Minibinder against a transposase zinc-ribbon domain protein: mutations at the interface, one candidate at a time

Target, a transposase zinc-ribbon domain-containing protein from Bacteroidota (possibly one domain of it): MNEFKVYYNFFDEEEFCVQILKNIRQQQGVVCKKCENETHYWKNDKKKFECKKCNYRTSLKKDTIMENSNLPLQYWLSVIVYLNTTGENISALNLQKKLGHNRYEPIWLMLKKIKKISKTDLLNQISIIEHGKNNNLSLKKLK
Starting minibinder, 65 residues: MSEEEEVEELFKAFLKAIRAIIKVFRGGDDDDDDDDDEDVIETLEELGELYELFKKRIDKYLKRQ

The predicted pose of the binder on its target:
Amino acid sequence: MNEFKVYYNFFDEEEFCVQILKNIRQQQGVVCKKCENETHYWKNDKKKFECKKCNYRTSLKKDTIMENSNLPLQYWLSVIVYLNTTGENISALNLQKKLGHNRYEPIWLMLKKIKKISKTDLLNQISIIEHGKNNNLSLKKLK
Amino acid sequence: MSEEEEVEELFKAFLKAIRAIIKVFRGGDDDDDDDDDEDVIETLEELGELYELFKKRIDKYLKRQ
């Protein structure tokens, strides 16, 4: 069974990925960088938030690790979810092959950024597991 | 082997993944309080639209077998 392919195909519709990120940012509250107003329109044709007061537009990726990336949201979301749910280790070369992407450096950089964040979360969850439930990790294999 | 048990396991995994995605968008500006399993589920249900988006996607994914 190809676990990464499952996650990759789960995010294969760009509009789904956009809606995820849009909803997350709306729940956090978008603050205009120009005038600090906190209310925005969502401009679906541009995939941006537009400040109701000064019309400044904030892109969906602004102030995230994805800000300067031209890689599809599918790549970002599938890898984030894969690493955080499976705990698997995947090399940049192997990931590049699984994605079918022809340039190595963007994939390596994406993976590095994701692993930095996921490692922090993973270490916290591993610490909890090691202190309280390490014996239960094998139950998933009984299926 | 129940498909509904597999669905529940996938749903829990994606709920945890949603938190990771949210952390990415917050730019590391989060308090790492939380979180019991009940708090996570309750928070996602309050988000409403995100929960429904994932639920519909999981249902579609399972039908593609």

The site is mostly the target's first helix, from Glu3 to Gln28, with Leu77, Ile80, Val81, Asn84, Thr85 and Ile117 from other helices and Glu13, Thr64 and Met66 from loops. It mixes greasy and aromatic side chains (Val6, Tyr7, Phe10, Phe11, Phe16, Ile20) with acidic ones (Glu3, Asp12, Glu13). The binder faces it with helix 1, helix 3 and the loop leading into helix 3.

Nothing here was measured: structures and binding outcomes alike are computed. The starting design has no reliably modelled pose, so its contacts are unknown. Each candidate is compared with the baseline, meaning the best design up to that point.

1. The first candidate is Glu5Gln/Leu50Glu, on helix 1 and helix 3 of the binder. What the old residues touch is unknown. Against the baseline, this pair likely loses on binding, so the baseline stays. The new pose is no clearer. One possible reason is that Leu50Glu puts a charge where a greasy side chain was, but the contacts can't confirm it.

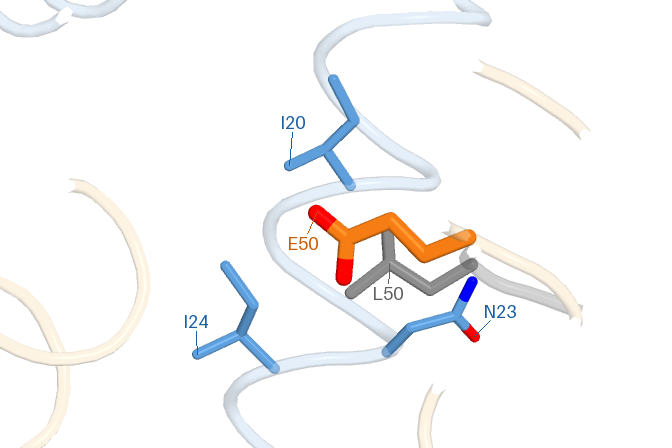
Close-up of Leu50Glu, with the old side chain gray, the new one orange and target residues Ile20, Asn23 and Ile24 blue. Only one of the repeated predictions is pictured each time, with dashes for its possible hydrogen bonds; the discussion ignores those that don't recur across predictions.

2. Next is Glu5Asp/Glu9Lys, both on helix 1. One mutation keeps the negative charge and the other reverses it; the old contacts are again unknown. As a variant of the baseline, this is predicted to be an equally effective binder, and it isn't carried forward. The pose remains unsettled, so there are no contacts to explain the tie.

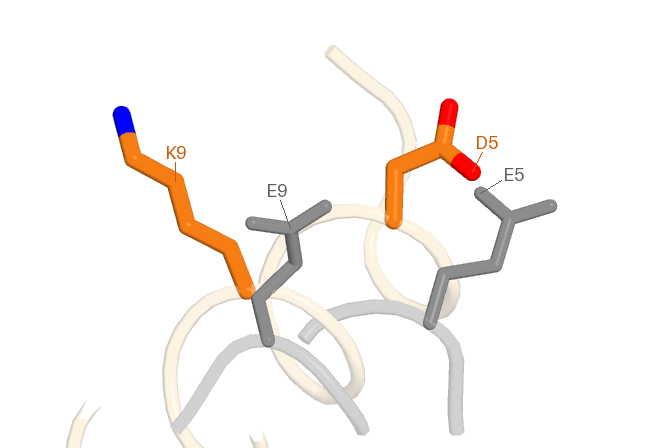
Close-up of Glu9Lys and Glu5Asp, with the old binder laid onto the new pose and no target residue close enough to be drawn.

3. Phe14Val/Lys60Asn trims an aromatic on helix 1 and removes a positive charge on helix 3. Neither old residue has a dependable contact. In this variant, the predicted interaction with the target is preserved, about level with the baseline, which stays. With no trustworthy pose before or after, the tie says little about either position.

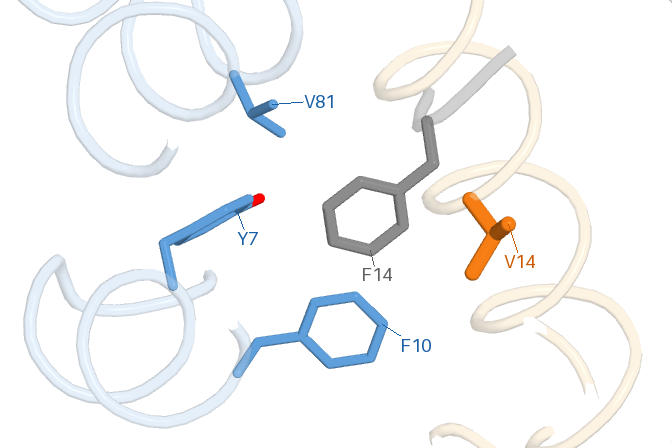
Close-up of Phe14Val, with target residues Tyr7, Phe10 and Val81.

4. Ala13Lys/Arg57Gln adds a long, charged side chain on helix 1 and swaps a charged one for a neutral amide on helix 3. The old contacts are unknown. Relative to the baseline, this makes the predicted interaction far stronger, and it becomes the new baseline. The pose is now well defined. The binder's Lys13 forms a salt bridge with the target's Glu3, packs against Val6 and Tyr7 and hydrogen-bonds to Tyr7. The Gln57 side chain hydrogen-bonds to the backbone of Phe10 and to Asp12, and lies against Phe10 and Phe16. A positive charge suits Glu3, but the two mutations can't be credited separately.

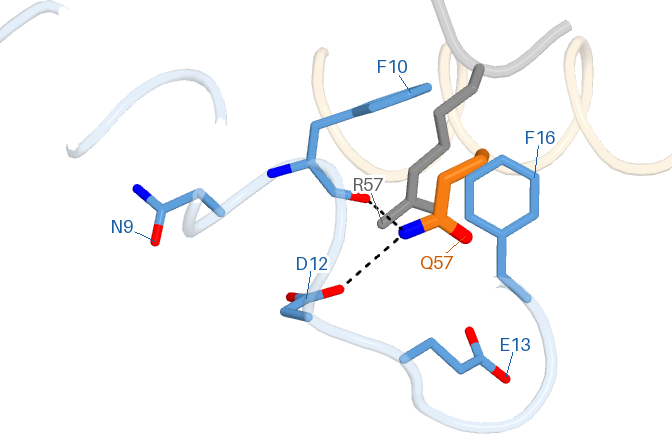
Close-up of Arg57Gln, with target residues Asn9, Phe10, Asp12, Glu13 and Phe16.

5. Phe54Leu/Arg64His changes two helix 3 residues. Phe54 packs on the target's Phe10; the Arg64 side chain hydrogen-bonds to the backbone of Asn9 and makes a salt bridge with Asp12. This pair seems to diminish predicted affinity, and severely, so the baseline stays. The model no longer gives a dependable pose. Plausibly, leucine loses the aromatic face and histidine, often neutral, is a poorer partner for Asp12.

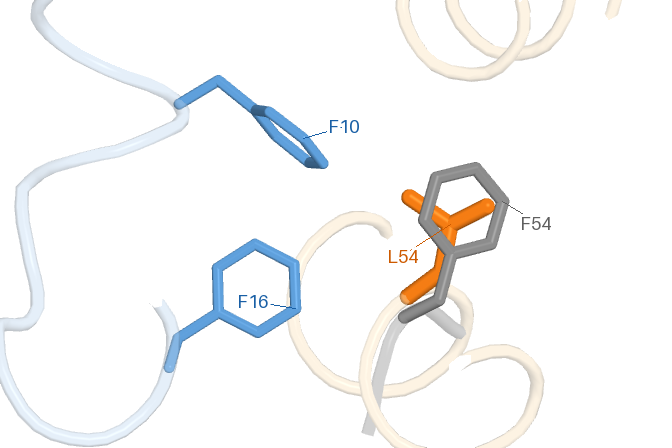
Close-up of Phe54Leu, laid onto the earlier design's pose, with target residues Phe10 and Phe16.

6. Phe14Tyr/Ala17Tyr works on helix 1. Phe14 packs on Val6, Tyr7 and Phe10 of the target, while the small Ala17 sits against Tyr7 and Val81. Against the baseline, this likely loses on binding by a wide margin, and it is dropped. No reliable contacts remain. Tyrosine is far bulkier than alanine, so crowding at position 17 is a fair inference, though the added hydroxyl at 14 could also matter.

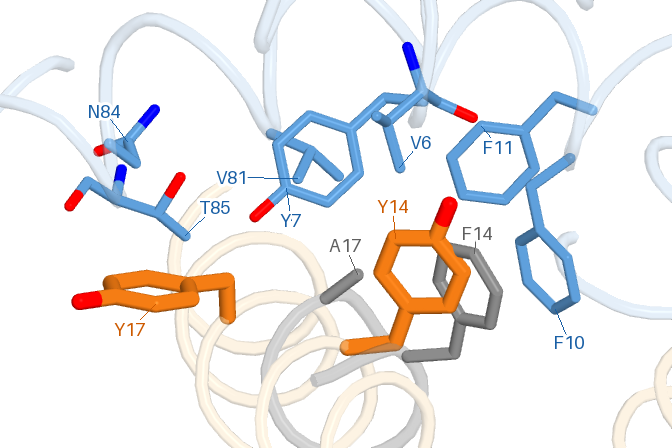
Close-up of Ala17Tyr and Phe14Tyr, laid onto the earlier design's pose, with target residues Val6, Tyr7, Phe10, Phe11, Val81, Asn84 and Thr85.

7. Phe14His/Phe25Ala removes two helix 1 aromatics. Phe14 has the contacts just described. Phe25 packs on the target's Leu21, Thr64, Met66 and Ile80, and its backbone hydrogen-bonds to Gln28. As a variant of the baseline, this is predicted to be a much weaker binder, and the baseline stays. The pose is lost. Both changes cut greasy surface, which probably hurts, but the pair doesn't show which matters more.

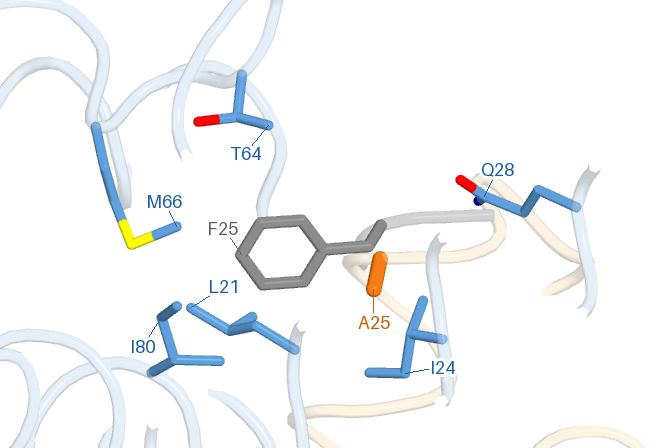
Close-up of Phe25Ala, laid onto the earlier design's pose, with target residues Leu21, Ile24, Gln28, Thr64, Met66 and Ile80.

8. Ala17Glu/Phe25Leu returns to the same stretch, where Ala17 touches Tyr7 and Val81 and Phe25 fills the pocket around Leu21, Thr64, Met66 and Ile80. In this variant, the predicted interaction with the target is greatly weakened, and the baseline stays. Again no dependable pose survives. A likely reason is the charge of Glu17 beside greasy Val81, although the smaller Leu25 may share the blame.

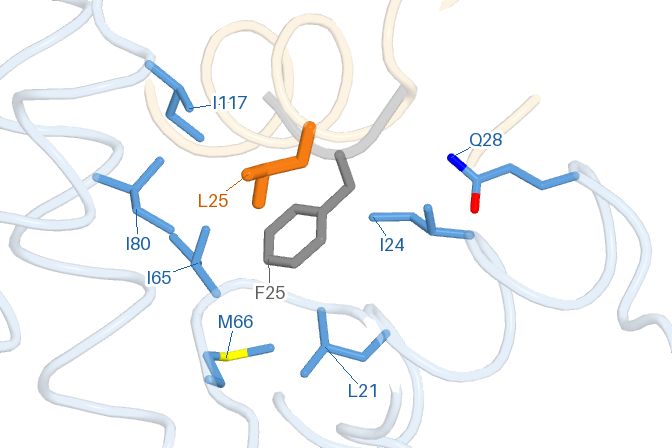
Close-up of Phe25Leu, laid onto the earlier design's pose, with target residues Leu21, Ile24, Gln28, Ile65, Met66, Ile80 and Ile117.

9. Ala17Pro/Phe54Tyr pairs a helix 1 mutation with a helix 3 one. Ala17 packs on Tyr7 and Val81, and Phe54 on Phe10. Relative to the baseline, this makes the predicted interaction far weaker, so it isn't kept. The contacts can no longer be placed. Proline tends to break helices, which would disturb helix 1 as a whole; that is an inference, since Phe54Tyr changed too.

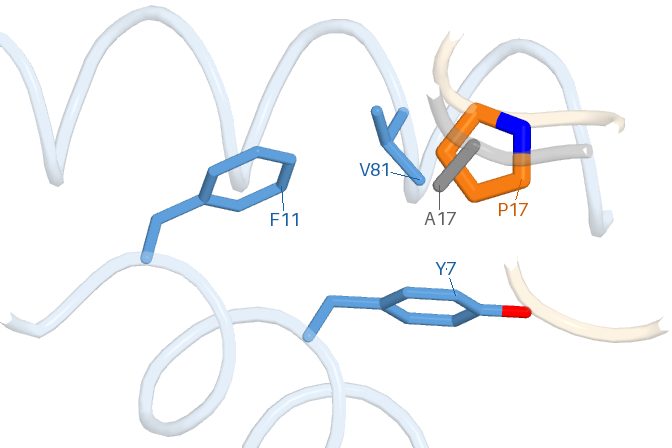
Close-up of Ala17Pro, with target residues Tyr7, Phe11 and Val81.

10. Lys13Arg/Leu53Asn keeps a positive charge on helix 1 but makes a greasy helix 3 position polar. Lys13 bridges to Glu3 and contacts Val6 and Tyr7; Leu53 packs on Phe16 and Gln19. The pair seems to diminish predicted affinity by a large amount, and the baseline stays. The pose is lost. Asparagine is a poor substitute for leucine against Phe16, but the effect of Lys13Arg can't be separated out.

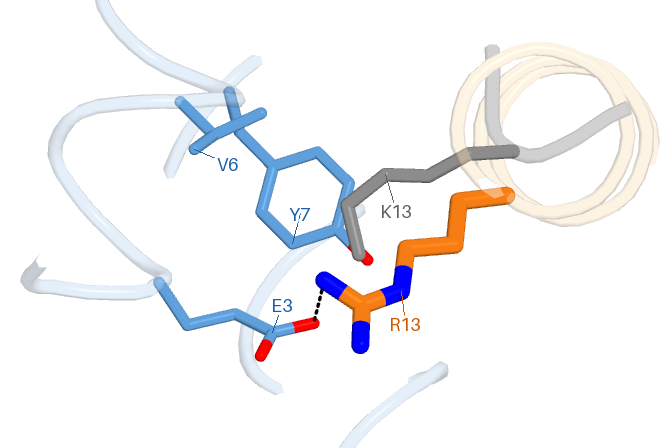
Close-up of Lys13Arg, with target residues Glu3, Val6 and Tyr7.

11. Leu50Pro/Arg64Ile changes both ends of the helix 3 contact surface. Leu50 packs on Gln19, Ile20 and Asn23, and Arg64 holds Asp12 and the backbone of Asn9. Against the baseline, this likely loses on binding, and heavily, so it is set aside. The pose shifts: Pro50 keeps only Gln19, and Ile64 has no lasting contact. Lys60 picks up a salt bridge with Asp12, evidently without making up the loss. Isoleucine carries no charge to pair with Asp12.

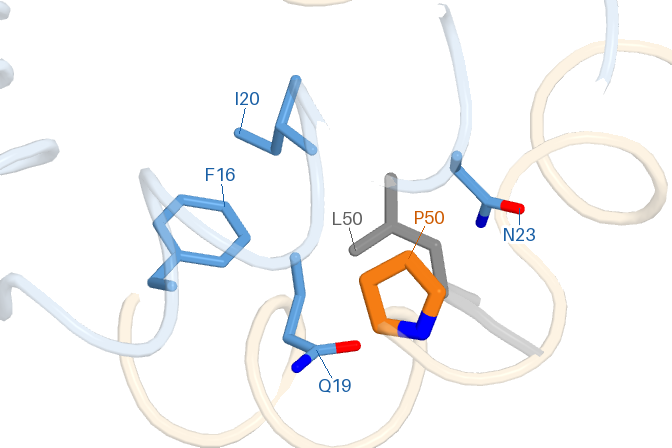
Close-up of Leu50Pro, with target residues Phe16, Gln19, Ile20 and Asn23.

12. Lys16Arg/Ile58Phe touches helix 1 and helix 3. Lys16 has no lasting contact with the target, and Ile58 packs on Phe10. As a variant of the baseline, this is predicted to be a stronger binder, and it becomes the new baseline. Yet Phe58 only grazes Phe10, Arg16 still reaches nothing steadily, and the backbone of Leu47 loses its hydrogen bond to Asn23. Ile18 does gain packing on Phe11. These contacts don't clearly explain the improvement.

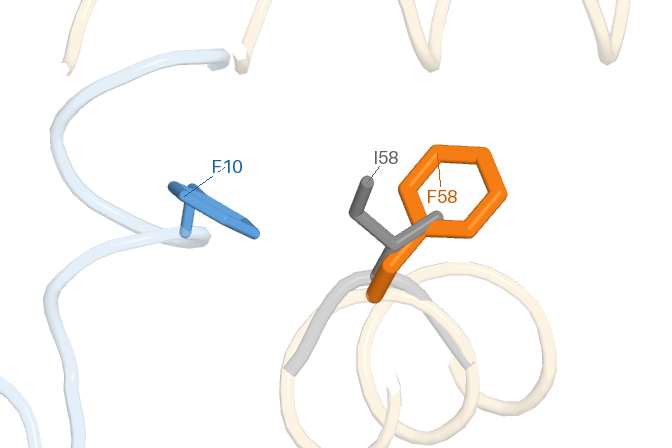
Close-up of Ile58Phe, with target residue Phe10.

13. Phe14Leu/Leu47Tyr combines helix 1 with the loop before helix 3. Phe14 packs on Val6, Tyr7 and Phe10; Leu47 has no steady contact. In this variant, the predicted interaction with the target is strengthened, and it becomes the new baseline. Leu14 keeps Tyr7 and Phe10 but gives up Val6, while Tyr47 now packs on Ile24 and Gln27. The Glu49 backbone gains a hydrogen bond to Asn23, and Gln57 loses its bond to Asp12. The larger aromatic at 47 probably helps by covering new surface, though the pair was tried only together.

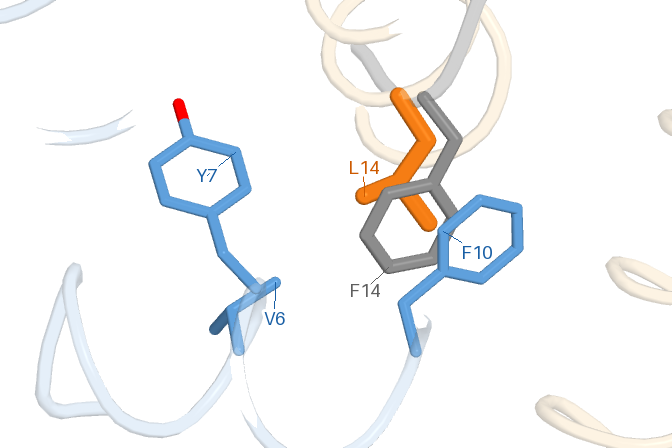
Close-up of Phe14Leu, with target residues Val6, Tyr7 and Phe10.

14. Ile18Met/Phe54Tyr makes two mild swaps, on helix 1 and helix 3. Ile18 packs on the target's Phe11 and Phe54 on Phe10. Relative to the baseline, this makes the predicted interaction neither stronger nor weaker, and the baseline stays. Met18 moves its packing to Phe16 and Ile20, and Tyr54 stays on Phe10. Both new side chains still offer greasy or aromatic surface, which fits a tie.

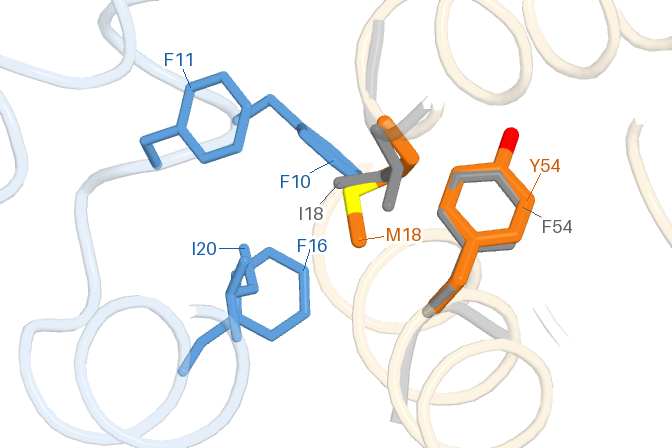
Close-up of Ile18Met and Phe54Tyr, with target residues Phe10, Phe11, Phe16 and Ile20.

15. Arg26Leu/Glu49Gly takes a charge off helix 1 and a side chain off the loop. Arg26 only skims Gln28, and the Glu49 backbone hydrogen-bonds to Asn23. The pair seems to diminish predicted affinity, so the baseline stays. Leu26 gains packing on Ile24 and Gln28, and Arg64 gains a salt bridge with Glu13, but the backbone hydrogen bonds from position 49 to Asn23 and from Phe25 to Gln28 both vanish. Those losses may outweigh the gains.

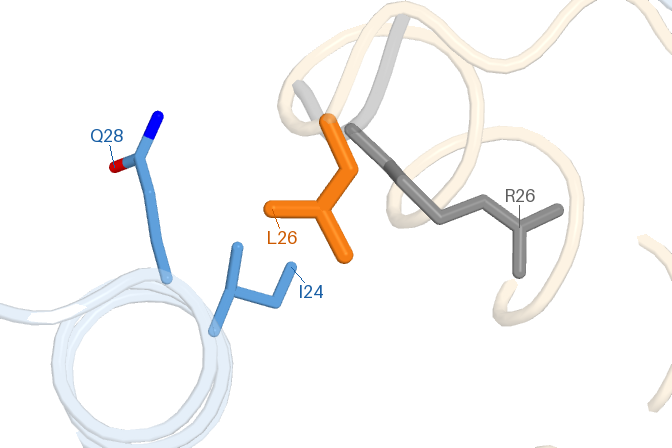
Close-up of Arg26Leu, with target residues Ile24 and Gln28.

16. Ile18Met/Tyr61Phe repeats the methionine swap and strips a hydroxyl from helix 3. Ile18 packs on Phe11, and Tyr61 on Asn9 and Phe10. Against the baseline, this likely ties on binding, and it isn't carried forward. Met18 again turns to Phe16 and Ile20, Phe61 keeps both of its contacts, and Phe25 loses Thr64. The ring at 61 seems to matter more than its hydroxyl.

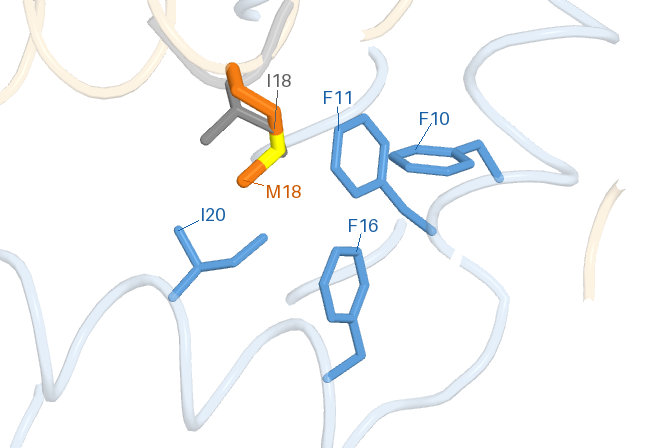
Close-up of Ile18Met, with target residues Phe10, Phe11, Phe16 and Ile20.

17. Arg26Leu/Tyr61Phe puts the leucine at 26 beside the phenylalanine at 61. Arg26 skims Gln28; Tyr61 packs on Asn9 and Phe10. As a variant of the baseline, this is predicted to be a weaker binder, and the baseline stays. Phe61 holds its contacts and Leu26 packs on Ile24 and Gln28, but the Phe25 backbone loses its hydrogen bond to Gln28 and Tyr47 comes off Ile24. Since Tyr61Phe also sits in a tied candidate, Arg26Leu is the likelier cause.

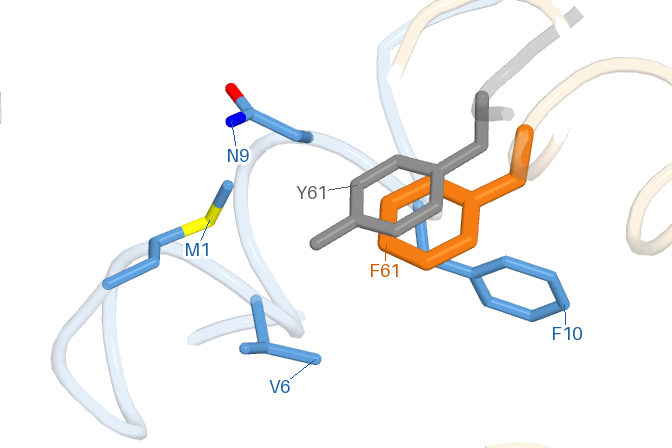
Close-up of Tyr61Phe, with target residues Met1, Val6, Asn9 and Phe10.

18. Glu9Phe/Tyr61Phe sets a large aromatic on helix 1 alongside the same helix 3 mutation. Glu9 has no steady contact, and Tyr61 packs on Asn9 and Phe10. In this variant, the predicted interaction with the target is preserved, and the baseline stays. Phe9 finds no lasting contact either, and Phe61 packs as tyrosine did. A side chain that doesn't reach the target would be expected to change little.

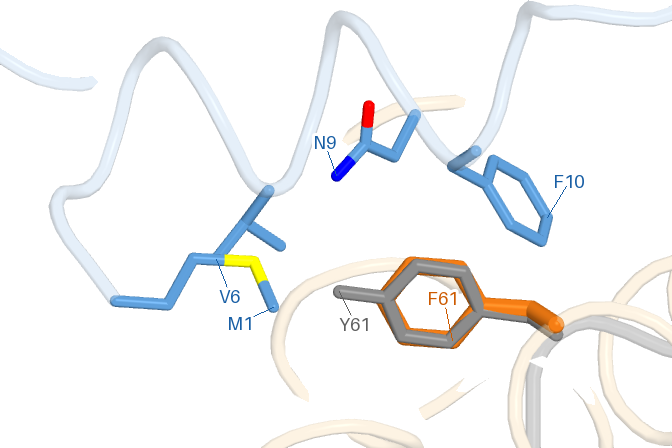
Close-up of Tyr61Phe, with target residues Met1, Val6, Asn9 and Phe10.

The best design overall is therefore the one from candidate 13, carrying Ala13Lys, Phe14Leu, Lys16Arg, Leu47Tyr, Arg57Gln and Ile58Phe. It is predicted to bind far better than the starting design, with a well-defined modelled interface.

Final design: MSEEEEVEELFKKLLRAIRAIIKVFRGGDDDDDDDDDEDVIETLEEYGELYELFKKQFDKYLKRQ

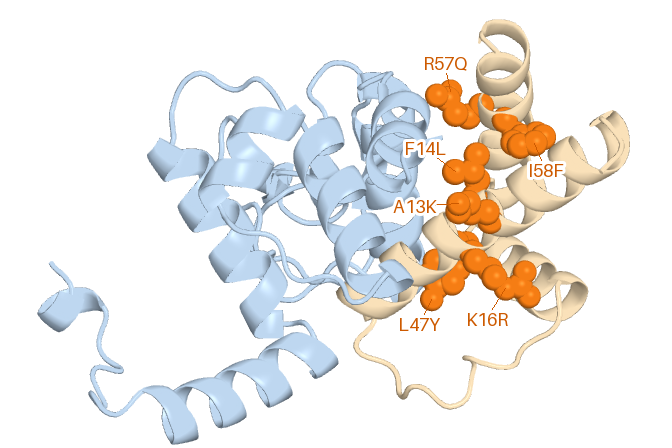
The whole final complex, with the target pale blue, the binder pale orange and the side chains that differ from the start as orange spheres.

What does this target want from a binder? On helix 1, the predictions favor a greasy stripe: Leu14 against Tyr7 and Phe10, Ile18 and Ile21 against Phe11, and Phe25 among Leu21, Thr64, Met66 and Ile80. Position 14 works with phenylalanine or leucine, while tyrosine and histidine appear only in failing pairs. Position 18 accepts methionine. Position 17 looks best kept small: tyrosine, glutamate and proline all fall in pairs that do far worse, though never alone. Phe25 has the same caveat, since alanine and leucine there were each tried with a second mutation.

On helix 3, the predictions favor an aromatic at 54 and 61, where tyrosine and phenylalanine both seem to serve, and greasy side chains at 50 and 53. Gln57 suits the Phe10 backbone. Near the target's acidic residues, positive charge looks useful: Lys13 for Glu3, Lys60 for Glu13 and Arg64 for Asp12. In the loop, Tyr47 covers Ile24 and Gln27, and the Glu49 backbone reaches Asn23.

What to avoid, on these predictions, is proline within the contacting helices, charged or polar groups in the greasy stripe, and loss of the charge at 64. Leucine at 26 is also suspect, because both pairs containing it do worse despite its added packing. Most of these lessons come from paired mutations, so testing them singly would be the natural next step.